# Pairing a minibinder with a strand of an OprD family porin

The starting design is a 65-residue minibinder that lays its third strand alongside a strand of the target, an OprD family outer membrane porin from the Acinetobacter calcoaceticus/baumannii complex.

Target sequence: LIQDILPPGEFLNAKEKAYSFRYEYDFKDYVPGLRFMTRYTTGHNIYAPNLGGTNLKERETDFDLGYTVQSGWLKNLGLRARYAIYDNNMLSTANIKPVNETRINIDYTWKFK

Starting binder: MKRLYIYIYYEVDDDGRVFKIQVKLSKKSFKAIFKAIREALKEVLKAAKTSKEARFYVDIYEVDD

Predicted structure:
């Protein structure tokens, strides 16, 4: 449904070897409904002759902070803020280019009767 | 170069409506954002009179490339 919240990098290039390091923290005991994630993904050994050769690299750092309202008339209101830092050493003709990307999402469903 | 895109969507059970706004970042862009959100919420409240549910979501997307 919300396709625009996907991170910039996919790390699915030919022959690519990718590793990802992810940390999540649920603030359940302090601020129920608040969650944090940070992730670093790095890929190497990319084979892309048309994008600059072999042994190309890409990397991305992601931050993701989310909050869901726990009670009241706005219960289940979702807020999410994401920041991504993506870089690669491919030619500028690549479909994905180095980018810093901020995404903020607000979502809510009203059920009427 | 920074580019700001704001997408505001609402959907109702029998009357799928998409309200999309794209705004470039500036001092006046925040005013336009709040105005757009207010307009979308008015449409959701209108839907409450005739529909079983309505969904509201905002996607704010800023790219610095």
């Amino acid at each position: 449904l919300i396709q625009d919240i996907l991170p910039p990098g996919e790390f699915l290039n030919a022959k690519e070897k990718a590793y990802s390091f992810r940390y999540e923290y649920d603030f359940k005991d302090y601020v129920p409904g608040l969650r944090f994630m940070t992730r670093y993904t790095t890929g190497h050994n990319i084979y892309a002759p048309n994008l600059g050769g072999t042994n190309l690299k890409e990397r991305e750092t992601d931050f993701d902070l989310g909050y869901t309202v726990q009670s009241g008339w706005l219960k289940n209101l979702g807020l999410r803020a994401r920041y991504a830092i993506y870089d690669n050493n491919m030619l500028s003709t690549a479909n994905i280019k180095p980018v810093n990307e901020t995404r903020i999402n607000i979502d809510y469903t009203w059920k009427f009767k | 170069m920074k580019r700001l895109y704001i997408y505001i969507y609402y959907e109702v059970d029998d009357d799928g409506r998409v309200f999309k706004i794209q705004v470039k970042l500036s001092k006046k862009s925040f005013k336009a954002i709040f105005k757009a959100i207010r307009e979308a919420l008015k449409e959701v409240l209108k839907a409450a009179k005739t529909s079983k549910e309505a969904r509201f979501y905002v996607d704010i997307y800023e790219v610095d490339d």

Backbone hydrogen bonds join binder residues 52 to 64 to the target, running antiparallel from its Phe112 to its Asn100. From the binder's first helix, Val44 and Ala48 rest against target Trp110 and Phe112.

All structures and binding effects here are model predictions, and experiments might disagree. Each design is made from and compared with the reference, the best design so far. Residues belong to the binder unless marked as the target's.

## 1. Ala54→Ile and Tyr57→Phe

These third-strand swaps give a predicted gain. Ile54 keeps alanine's backbone bond to target Trp110 and offers target Phe112 a larger nonpolar side chain. Without its hydroxyl, the ring at 57 shifts from target Asp107 to target Ile2 and Asn105, and the Val58 backbone gains a bond to that asparagine. Either swap may improve packing, and both enter the reference.

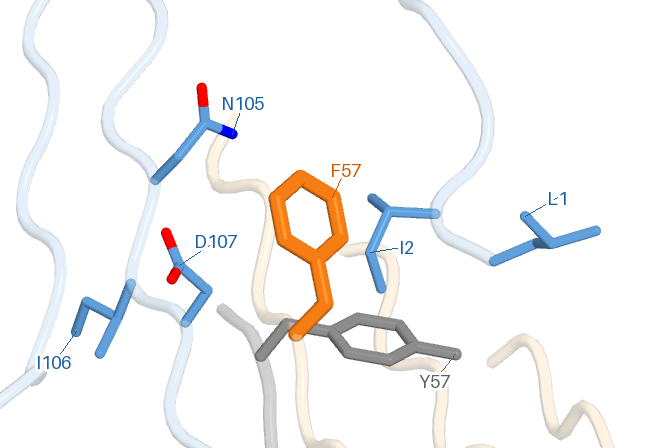
Tyr57→Phe near target Ile2, Asn105 and Asp107, with the old side chain gray, the new one orange and target residues blue. Only one of the repeated predictions is pictured each time, with dashes for its possible hydrogen bonds; some don't hold up in repeat predictions, and the text doesn't count them.

## 2. Ile54→Val and Arg55→Thr

Predicted affinity decreases, so the reference stands. Val54 still touches target Phe112, and Thr55 adds a hydrogen bond to target Thr109, but Phe57 and Val58 lose their contacts with target Asn105. The new bond may not repay those losses.

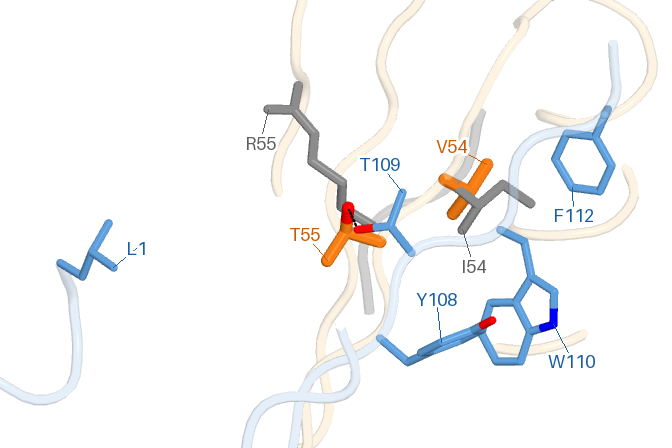
Ile54→Val and Arg55→Thr beside target Thr109, Trp110 and Phe112.

## 3. Lys52→Ile, Arg55→Asn and Phe57→Tyr

This design ranks lower. In the reference, the loop residue Lys52 bonds through its backbone to target Phe112, while Arg55 meets target Thr109 and Phe57 meets target Ile2 and Asn105. The model cannot place the new binder reliably, so contacts cannot explain the loss.

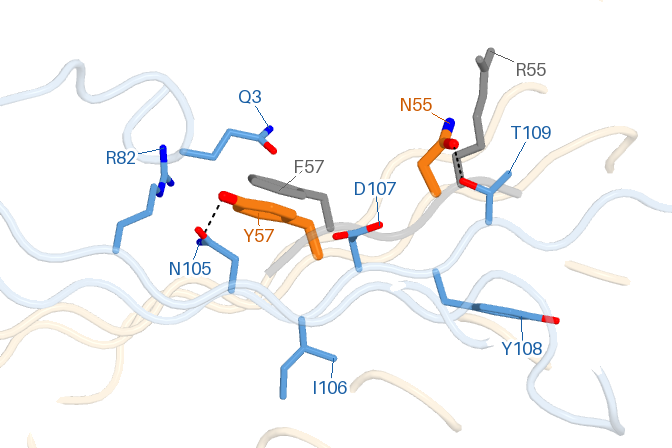
Phe57→Tyr and Arg55→Asn near target Asn105, Asp107 and Thr109.

## 4. Val44→Ile and Ile54→Glu

The pair is expected to hurt badly, and no dependable binding arrangement emerges. The original side chains lie against target Trp110 and Phe112. A carboxylate beside these rings is plausibly costly because it must shed water, although extra bulk at 44 could also contribute.

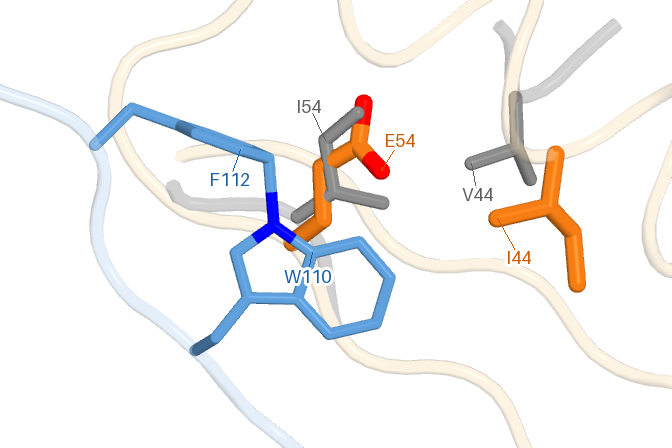
Ile54→Glu and Val44→Ile by target Trp110 and Phe112.

## 5. Val63→Leu and Asp64→Tyr

With these swaps the binder is less likely to bind, by the model. Near the strand's end, Val63 touches target Val99 and Asp64 pairs with the backbone of target Asn100. The larger replacements may fit poorly, but the modelled complex is too uncertain to tell.

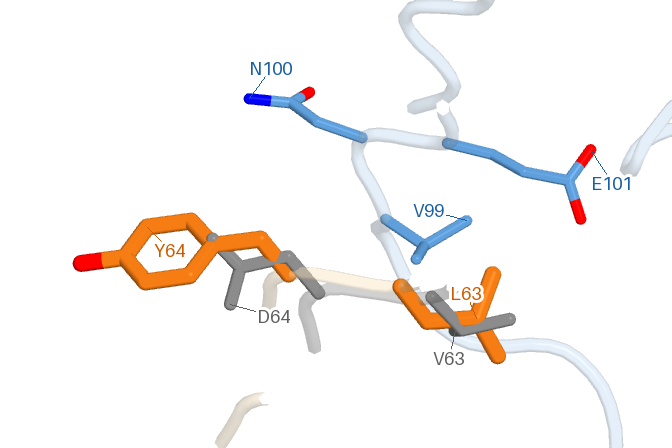
Val63→Leu and Asp64→Tyr near target Val99 and Asn100.

## 6. Ser51→Ala and Tyr61→Val

Predicted affinity increases, and both swaps carry forward. Loop position 51 only grazes target Phe112, before and after. Val61 gives up tyrosine's hydrogen bond to target Glu101 but still lies against it and target Arg103. Val58 and Val63 also lose contacts, so the gain may come from valine's preference for strands.

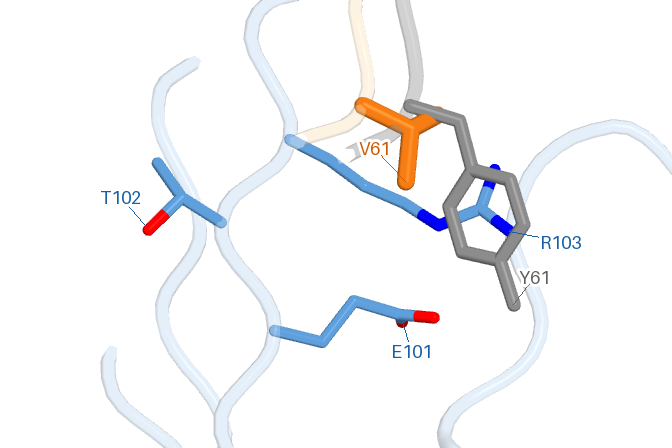
Tyr61→Val across from target Glu101 and Arg103.

## 7. Glu11→Ile and Asp64→Val

The design ranks higher and becomes the reference. Position 11, in the first strand, has no lasting target contact either way. Val64 preserves the backbone bond to target Asn100, while Val63 regains target Val99 and the helix residue Leu41 reaches target Trp110. Valine suits strands better than aspartate and may steady this end.

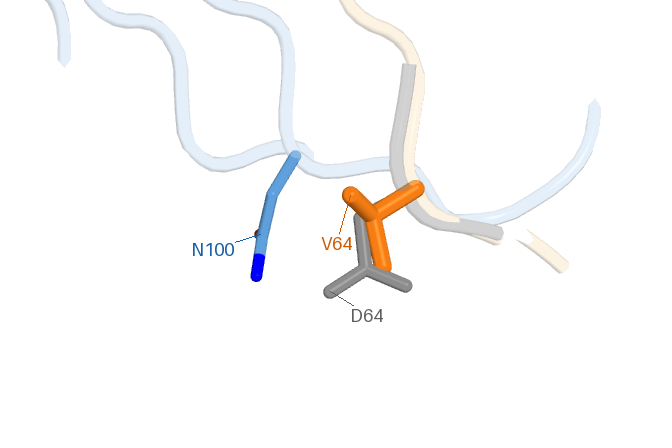
Asp64→Val beside target Asn100.

## 8. Lys52→Asp and Glu62→Ile

The result is a predicted loss. Both positions keep their backbone bonds, and Asp52 adds a salt bridge to target Lys113. However, the Leu41 and Ile54 side chains leave target Trp110. A charge pair at the edge may be worth less than that nonpolar packing.

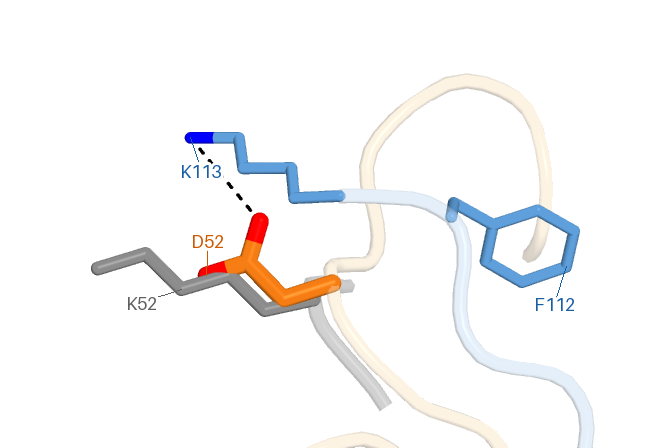
Lys52→Asp next to target Phe112 and Lys113.

## 9. Tyr9→Ser and Asp59→Thr

These swaps are expected to hurt. Ser9, in the first strand, loses tyrosine's faint contact with the target's first residues. Thr59 retains a hydrogen bond to target Asn105 but lacks aspartate's contact with target Ile5 and its salt bridge to target Arg103. The missing charge is one plausible cause.

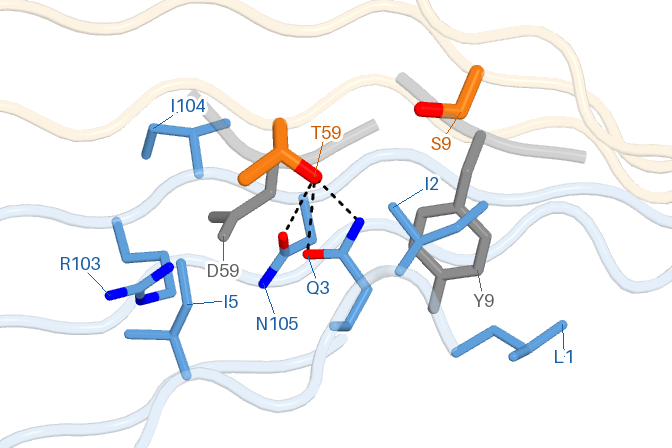
Asp59→Thr and Tyr9→Ser near target Ile5, Arg103 and Asn105.

## 10. Ile54→Ala, Asp59→Tyr and Val61→Tyr

Predicted affinity decreases sharply, and the model finds no trustworthy placement. The swaps shrink a side chain touching target Trp110 and Phe112, remove the charge partner of target Arg103, and put bulky rings side by side on one strand face. Any of these could matter.

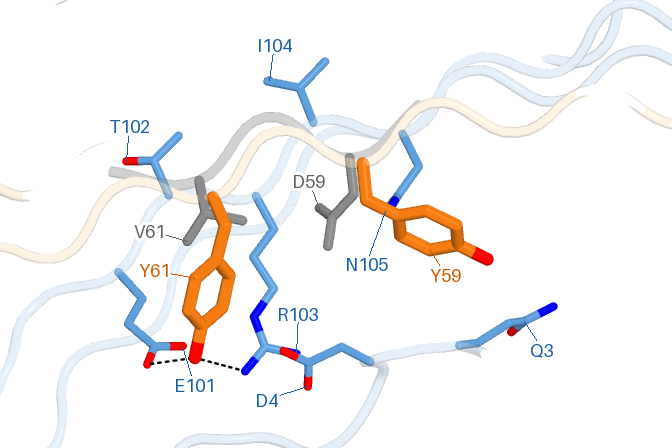
Asp59→Tyr and Val61→Tyr near target Glu101, Arg103 and Asn105.

## 11. Ala48→Ser and Glu62→Ile

This combination ranks lower. Ser48 stays against target Phe112 and Ile62 keeps the backbone bond to target Thr102. Glu53 and Val58 gain contacts, but the Ile54 side chain again parts from target Trp110, which may outweigh them.

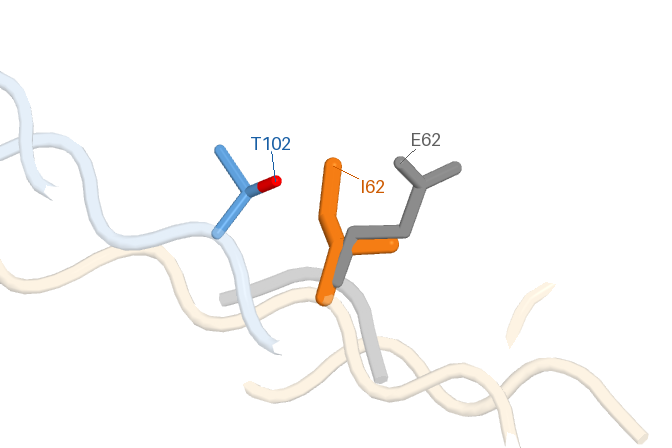
Glu62→Ile opposite target Thr102.

## 12. Asp59→Trp and Glu62→Thr

By the model, binding becomes less likely. Trp59 lies against target Ile2, Gln3 and Asn105, replacing aspartate's salt bridge and hydrogen bond. Thr62 keeps its backbone pairing, while Leu41 loses target Trp110. A large ring seems a poor substitute for well-matched polar contacts.

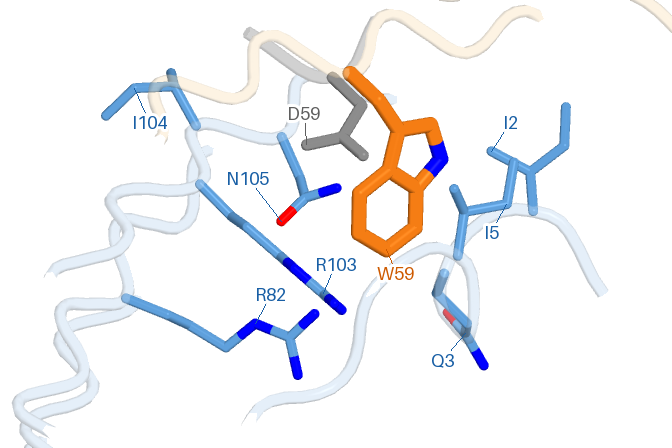
Asp59→Trp among target Ile2, Gln3, Arg103 and Asn105.

## 13. Ala48→Lys and Arg55→Val

A large predicted loss follows. Positions 48 and 55 still touch target Phe112 and Thr109, respectively, though Leu41 comes away from target Trp110. A long, charged lysine may suit the aromatic patch poorly, but the contacts do not explain the size of the drop.

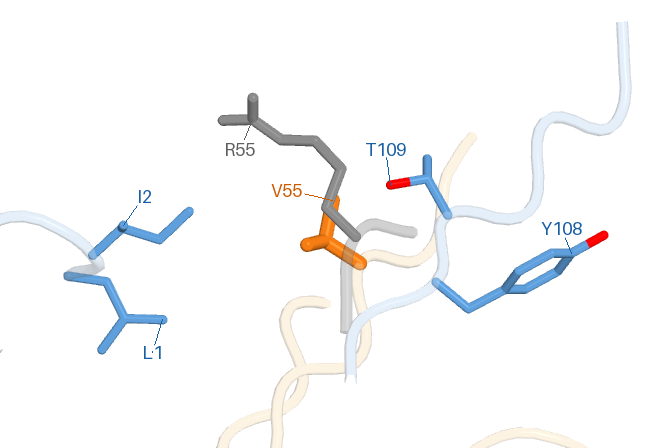
Arg55→Val near target Tyr108 and Thr109.

## 14. Met1→Gly, Leu4→Tyr and Ala48→Ser

Together these swaps are expected to help, and all join the reference. Positions 1 and 4 make no persistent target contact before or after. Ser48 touches target Phe112 as alanine does, and Val58 recovers its bond to target Asn105. That bond also appears in losing designs, so the cause of the gain is unclear.

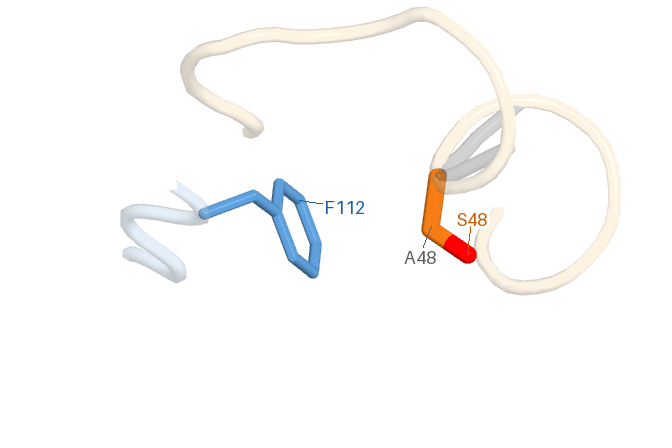
Ala48→Ser against target Phe112.

## 15. Glu62→Ile, Val63→Ile and Asp65→Asn

The design ranks far lower. Ile62 adds packing against target Thr102, Ile63 keeps target Val99, and the terminal Asn65 turns a glancing contact into a hydrogen bond with the backbone of target Pro98. Meanwhile Ile54 loses its side-chain contact with target Trp110, which may explain part of the decline.

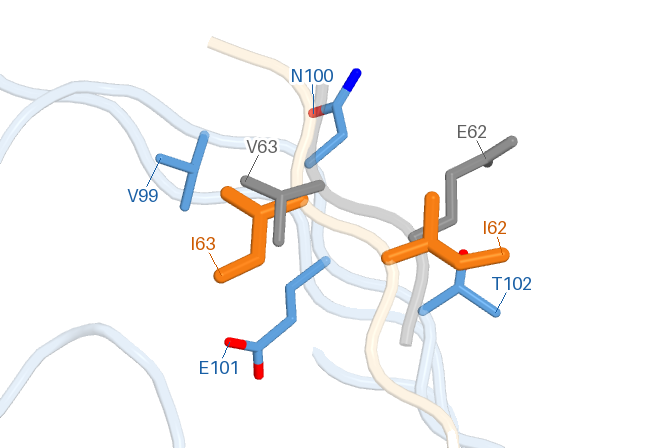
Glu62→Ile and Val63→Ile alongside target Val99 and Thr102.

## 16. Lys52→Asp, Glu62→Ile and Val64→Asp

Predicted affinity decreases steeply. Backbone bonds persist at all three positions, and Asp52 and Arg55 gain salt bridges to target Lys113 and Asp107, respectively. Yet Ile54 and Arg55 lose their packing against target Trp110 and Thr109. Design 8 makes the first two swaps with a milder loss, which suggests Val64 matters, although the references differ.

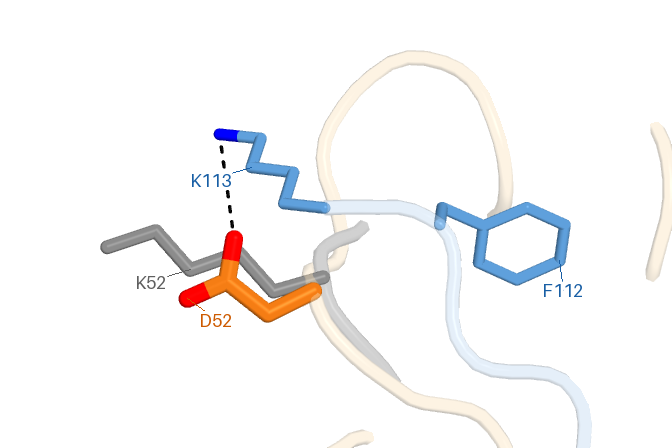
Lys52→Asp beside target Phe112 and Lys113.

## What the target wants from a binder

Design 14 is the best overall and ranks far higher than the start. It carries Met1→Gly, Leu4→Tyr, Glu11→Ile, Ala48→Ser, Ser51→Ala, Ala54→Ile, Tyr57→Phe, Tyr61→Val and Asp64→Val.

Final binder: GKRYYIYIYYIVDDDGRVFKIQVKLSKKSFKAIFKAIREALKEVLKASKTAKEIRFFVDIVEVVD

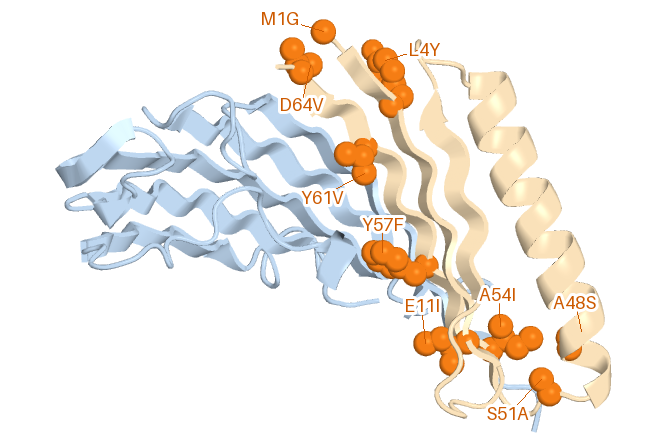
The final complex, with the target pale blue, the binder pale orange and side chains that differ from the start as orange spheres.

The predictions favor continuous backbone pairing through the even binder positions from 52 to 64, with strand-forming valines at 61, 63 and 64. They also favor nonpolar cover for target Trp110 from Leu41, Val44, Ile54 and Phe56, and a small residue at 48 beside target Phe112. On the strand's other face, they prefer phenylalanine at 57 and aspartate at 59, which engages target Arg103 and Asn105.

The predictions argue against charge at 48 or 54, and against replacing Arg55, Asp59 or Glu62. Because swaps always come in groups, these preferences are inferences. Added salt bridges and hydrogen bonds at the ends of the strand do not appear to repay lost packing on target Trp110.